The target is human calcium homeostasis endoplasmic reticulum protein, CHERP.

Here is the target sequence: ETQLDMNEFDNLLQPIIDTCTKDAISAGKNWMFSNAKSPPHCELMAGHLRNRITADGAHFELRLHLIYLINDVLHHCQRKQARELLAALQKVVVPIYCTSFLAVEEDKQQKIARLLQLWEKNGYFDDSIIQQLQSPALGLG

And here is the starting antibody Fv, with VH and VL each numbered sequentially: VH: EVQLVQSGAEVKKPGESLRISCKGSGYTFTTYYIHWVRQAPGQGLEWMGAINPSGGTTGYNQKFKGRVTISADKSISTAYLQWSSLKASDTAMYYCARDYIETYEEYFDYWGQGTLVTVSS VL: AIQLTQSPSSLSASVGDRVTITCSATEQVSYLYWYLQKPGQSPQLLIYDASNRATGVPDRFSGSGSGTDFTLKISRVEAEDVGVYYCQQWDDYPLTFGQGTKVEIK

All the structures and outcomes we discuss are computed rather than measured, so real binding may differ.

## Step 1: VH I101->S

We begin in CDR-H3 with VH I101->S, and predicted affinity falls sharply. The isoleucine rests against target T21, while its backbone hydrogen bonds to the backbone of target K22. With serine, the antibody can no longer be placed reliably on the target. A small polar side chain probably offers too little surface to anchor the loop. We keep the starting design as the parent sequence.

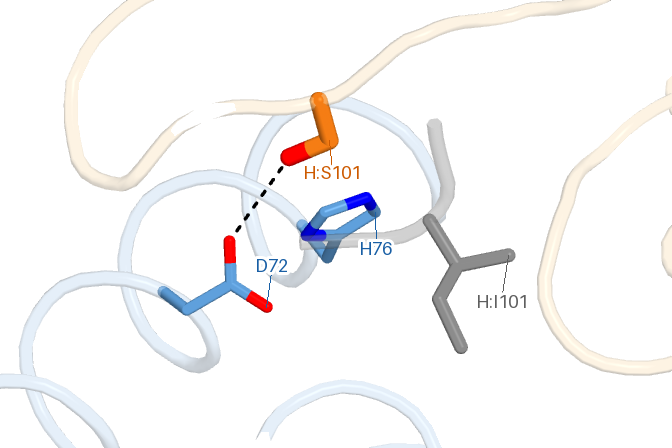
VH I101->S, with the old binder laid onto the new pose, showing the old side chain in gray, the new one in orange and target D72 and H76 in blue. The close-ups each come from a single predicted structure, whose polar contacts are dashed; the text counts only contacts that most of the models share.

## Step 2: VH I101->Y

At the same position, VH I101->Y is computed to be neutral. Tyrosine lies against both T21 and K22 of the target, and VH Y33 and N52 gain contacts with target D23. However, the backbone hydrogen bonds from VH residues 100 to 102 to target K22 disappear. Extra packing seems to be traded for hydrogen bonding, and the parent sequence stays.

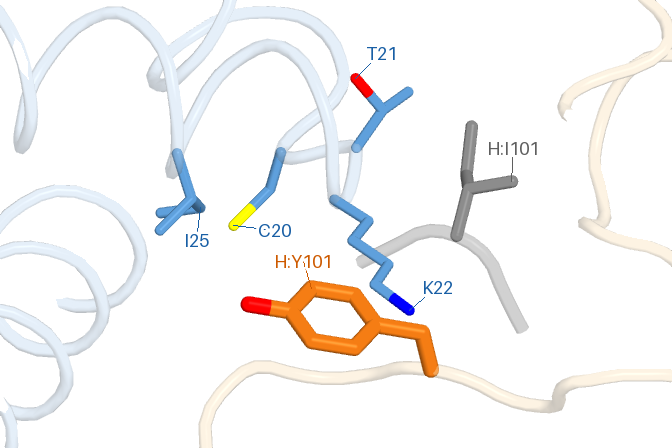
VH I101->Y beside target C20, T21, K22 and I25, with the old binder laid onto the new pose.

## Step 3: VH E102->Y

One residue along, VH E102->Y leaves predicted affinity about where it is. The glutamate uses its backbone to hydrogen bond with target K22, whereas tyrosine settles against target T19 and T21. Contacts with target D23 grow, but VL D49 and D92 lose their salt bridges to target R114 and R79, respectively. These changes may cancel, and we keep the glutamate.

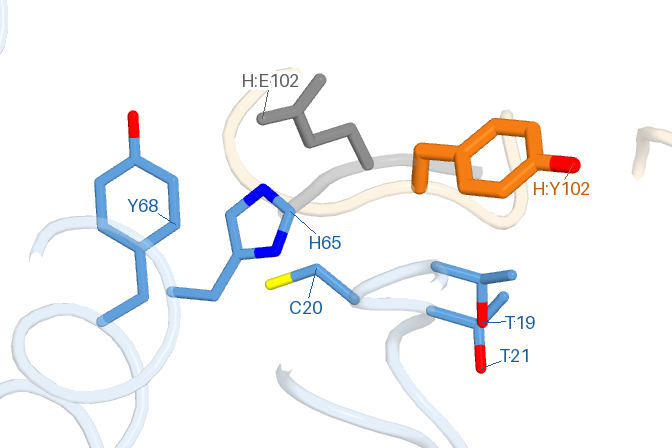
VH E102->Y with target T19, C20, T21, H65 and Y68.

## Step 4: VH I101->W

Now take VH I101->W: the modelled interface improves. Where isoleucine packs only against target T21, the broad indole ring covers target C20, T21, K22 and I25. Elsewhere, VH E106 forms a salt bridge with target K22, and VH N52 and Y104 gain hydrogen bonds to target D23 and R114.

As with tyrosine, the loop gives up backbone hydrogen bonds to target K22. Comparing the residues tried here suggests that the site needs nonpolar bulk, and that tryptophan supplies enough to outweigh that loss. This replacement enters the parent sequence.

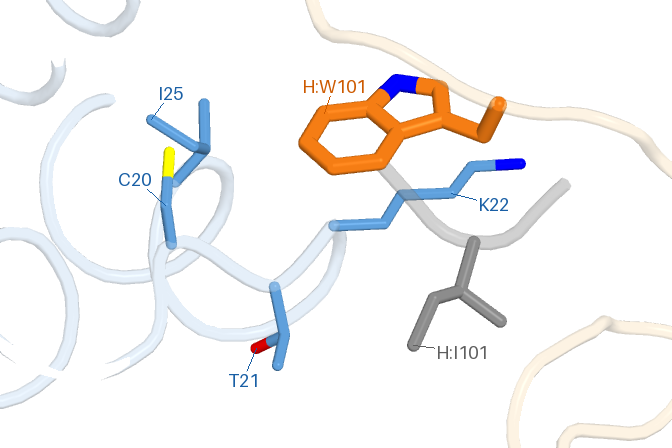
VH I101->W among target C20, T21, K22 and I25, with the old binder superimposed on the new pose.

## Step 5: VL Y31->A

Over in CDR-L1, VL Y31->A is computed to be strongly unfavorable. In the parent sequence, this tyrosine leans on target H75, a helical residue. Alanine removes the ring, and the prediction yields no dependable arrangement of the complex. We can infer that the ring helps seat VL against the helix, so the tyrosine stays.

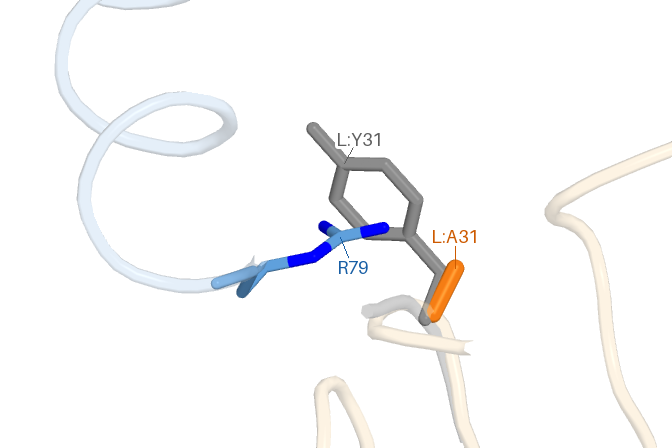
VL Y31->A and target R79, with the old binder laid onto the new pose.

## Step 6: VL S30->T

Next door, VL S30->T is level with the parent sequence by the score. Serine only grazes target H75, Q78 and N122. Threonine, with its extra methyl group, packs against target N122 and hydrogen bonds to it. Other contacts come and go, with VH Y104 shifting its hydrogen bond from target R114 to the backbone of target K111. The local gain appears too small to matter, and we retain serine.

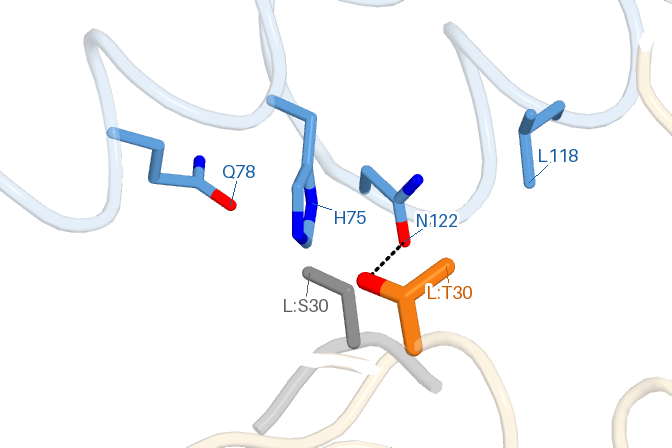
VL S30->T with target H75, Q78, L118 and N122.

## Step 7: VL S30->N

With VL S30->N, predicted affinity rises. In place of serine's glancing contacts, asparagine hydrogen bonds to target H75, Q78 and Y124 and fits against target H75 and N122. Its backbone also bonds to target K121, while VL D49 loses its own backbone bond to that lysine.

An amide reaches farther than the hydroxyl of serine or threonine and has separate donor and acceptor groups. That plausibly lets it connect the residues of this polar patch. We carry asparagine forward.

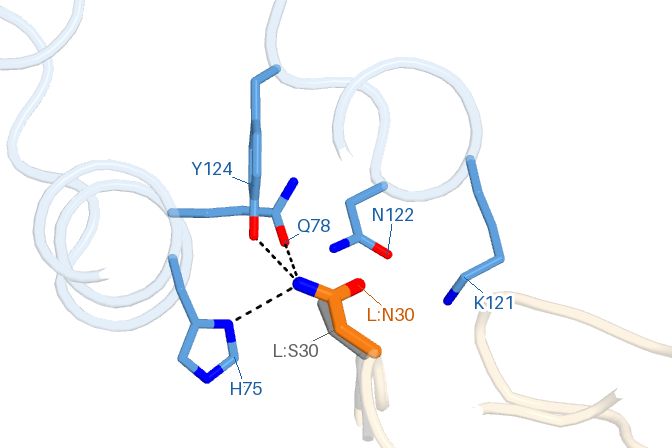
VL S30->N with target H75, Q78, K121, N122 and Y124.

## Step 8: VL E27->W

Still in CDR-L1, we come to VL E27->W, and the modelled interface deteriorates severely. Glutamate forms a salt bridge with target R79. Tryptophan removes the charge and adds a large ring, and the antibody's position becomes uncertain. The lost charge pair is a likely cause, though we cannot separate it from the added bulk. The parent sequence keeps glutamate.

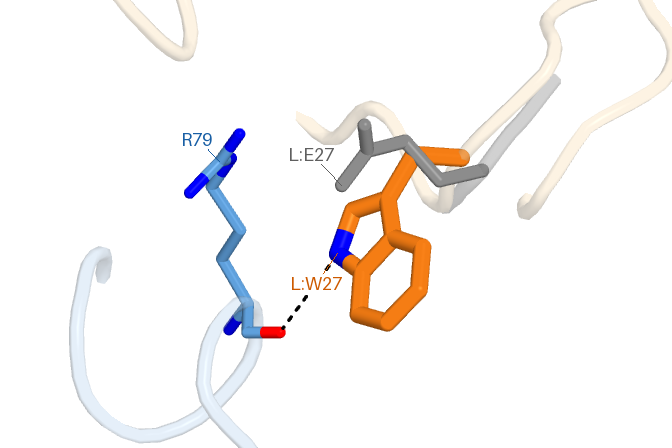
VL E27->W and target R79, with the old binder superimposed on the new pose.

## Step 9: VH T103->F

Back in CDR-H3, VH T103->F makes little difference to predicted affinity. Threonine touches target Y68. Phenylalanine spreads across target L64, Y68 and K111 and adds a hydrogen bond from its backbone to that tyrosine. Its neighbor VH Y104 also bonds to the backbone of target K111 and L115. The contacts do not explain why these additions bring no benefit, and the replacement is set aside.

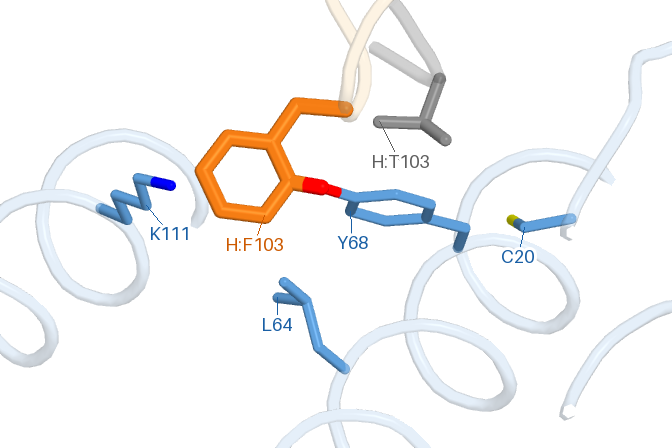
VH T103->F with target C20, L64, Y68 and K111.

## Step 10: VH T103->S

The smaller replacement VH T103->S is computed to be neutral as well. Serine sits against target Y68 as threonine does, so the methyl group seems dispensable. Across the interface, a backbone hydrogen bond to target R79 passes from VL Q28 to VL D91. The parent sequence is unchanged.

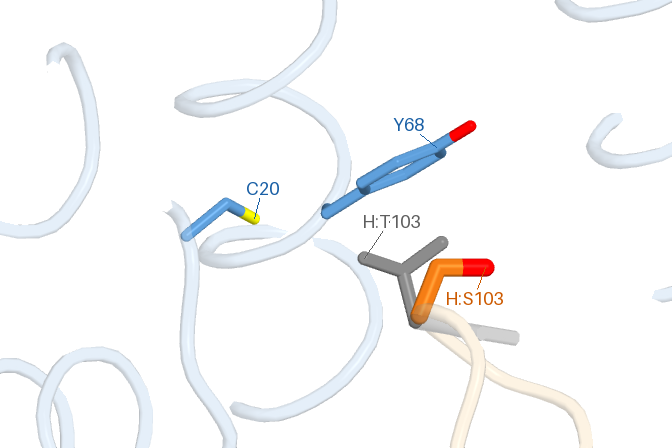
VH T103->S with target C20 and Y68.

## Step 11: VH T103->G

Removing the side chain altogether, VH T103->G is far superior by the score. Glycine itself hardly meets target Y68, and VL Q28 loses its backbone bond to target R79. But look at the adjacent VH E102: it now packs against target Y68, hydrogen bonds to it and forms a salt bridge with target K111.

Threonine, phenylalanine and serine all have a beta carbon, and all fare alike. Glycine may provide the room or backbone freedom that lets the loop bring its glutamate into place. It joins the parent sequence.

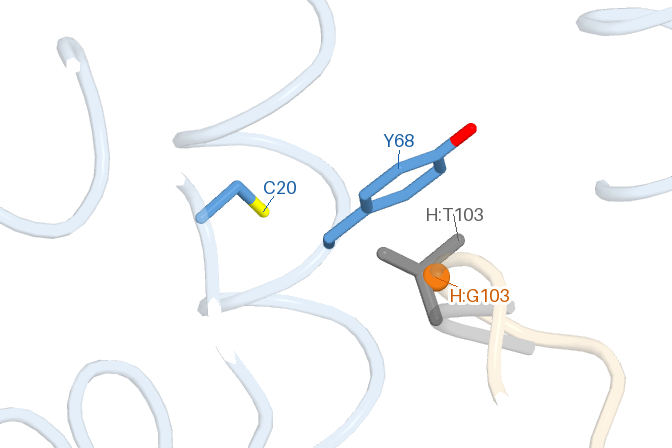
VH T103->G with target C20 and Y68.

## Step 12: VL D91->Q

In CDR-L3, VL D91->Q is inferior by the score. Both residues lie against target H75 and R79 and bond to the histidine through their backbone, so the direct contacts do not explain the decline. Losing a negative charge near the arginine may matter. The longer side chain may also disturb CDR-L1, since VL N30 stops packing against target H75 and VL Q28 loses its bond to the backbone of target N122. Despite gains elsewhere, including a salt bridge from VL D49 to target K121, aspartate stays.

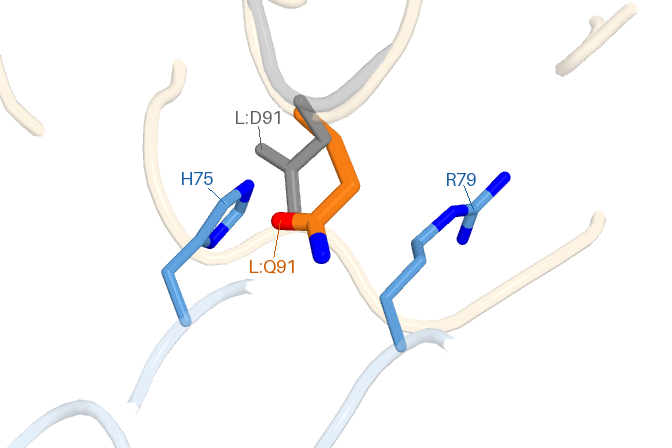
VL D91->Q with target H75 and R79.

## Step 13: VL A50->D

Turning to CDR-L2 and VL A50->D, we see predicted affinity hold steady. Alanine rests on target K121, and aspartate keeps that contact while adding a salt bridge. Among other shifts, VH E102 and Y104 lose packing against target Y68 and R114, respectively. Those losses, or the cost of stripping water from the charges, may offset the new pair. We keep alanine.

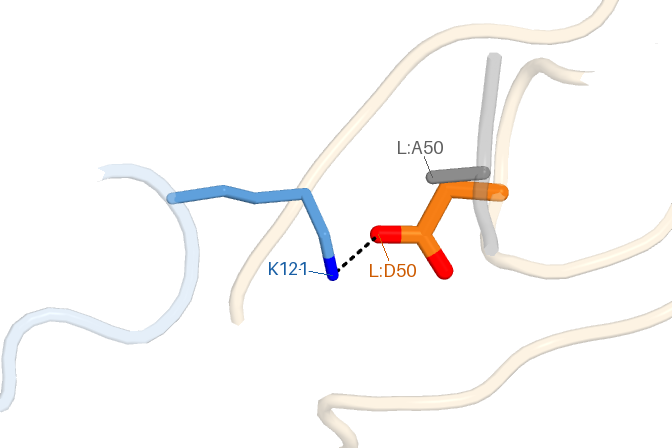
VL A50->D with target K121.

## Step 14: VH E105->D

With VH E105->D in CDR-H3, the modelled interface neither improves nor deteriorates. Either acid forms a salt bridge with target R114, which suggests that the pairing tolerates a shorter side chain. VH E102 loses its hold on target Y68, while VL D49 gains a salt bridge with target K121. This replacement is not carried forward.

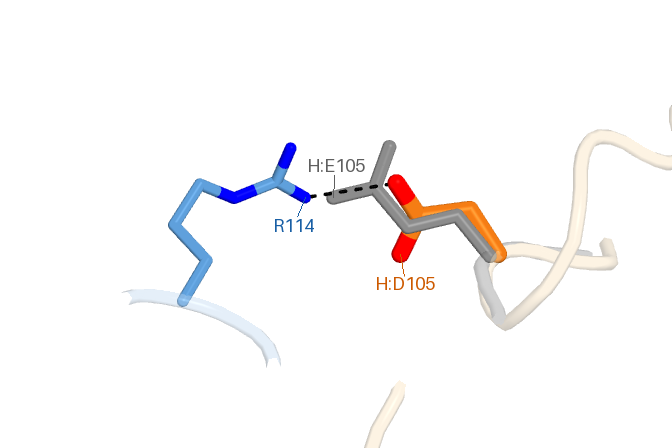
VH E105->D with target R114.

## What CHERP wants from a binder

The best design overall carries VH I101->W/VH T103->G/VL S30->N. Its predicted affinity is far above that of the start, and its interface is modelled with confidence.

Here is its sequence: VH: EVQLVQSGAEVKKPGESLRISCKGSGYTFTTYYIHWVRQAPGQGLEWMGAINPSGGTTGYNQKFKGRVTISADKSISTAYLQWSSLKASDTAMYYCARDYWEGYEEYFDYWGQGTLVTVSS VL: AIQLTQSPSSLSASVGDRVTITCSATEQVNYLYWYLQKPGQSPQLLIYDASNRATGVPDRFSGSGSGTDFTLKISRVEAEDVGVYYCQQWDDYPLTFGQGTKVEIK

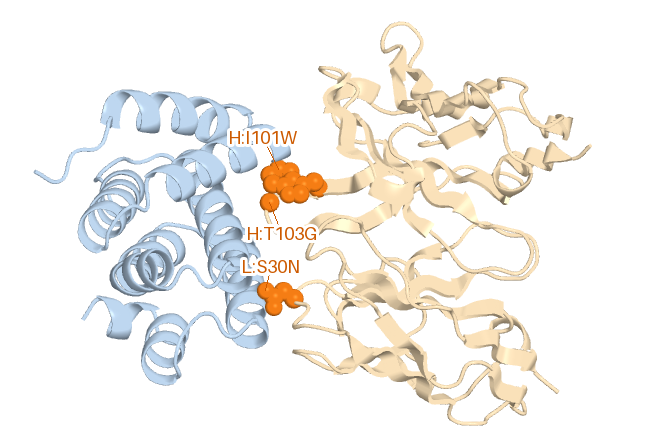
The whole final complex, with the target pale blue, the binder pale orange and the side chains that differ from the start as orange spheres.

In VH, the predictions favor a large aromatic residue at 101, with tryptophan covering target C20, T21, K22 and I25. They favor glycine at VH 103, apparently so that VH E102 can reach target Y68 and K111. Around these, VH Y104 lies against target Y68, K111, R114, L115 and L118. Acids meet the target's positive charges: VH D99 and E106 pair with target K22, and either acid at VH 105 pairs with target R114.

In VL, the predictions favor asparagine at 30 for the polar patch of target H75, Q78 and Y124, and tyrosine at 31 against target H75 and L118. The acidic VL E27, D91 and D92 surround target R79.

They argue against shrinking VH 101 to serine or VL 31 to alanine, and against replacing the acids at VL 27 and 91 with tryptophan and glutamine, respectively. Added contacts alone, as with phenylalanine at VH 103 or aspartate at VL 50, do not necessarily raise predicted affinity.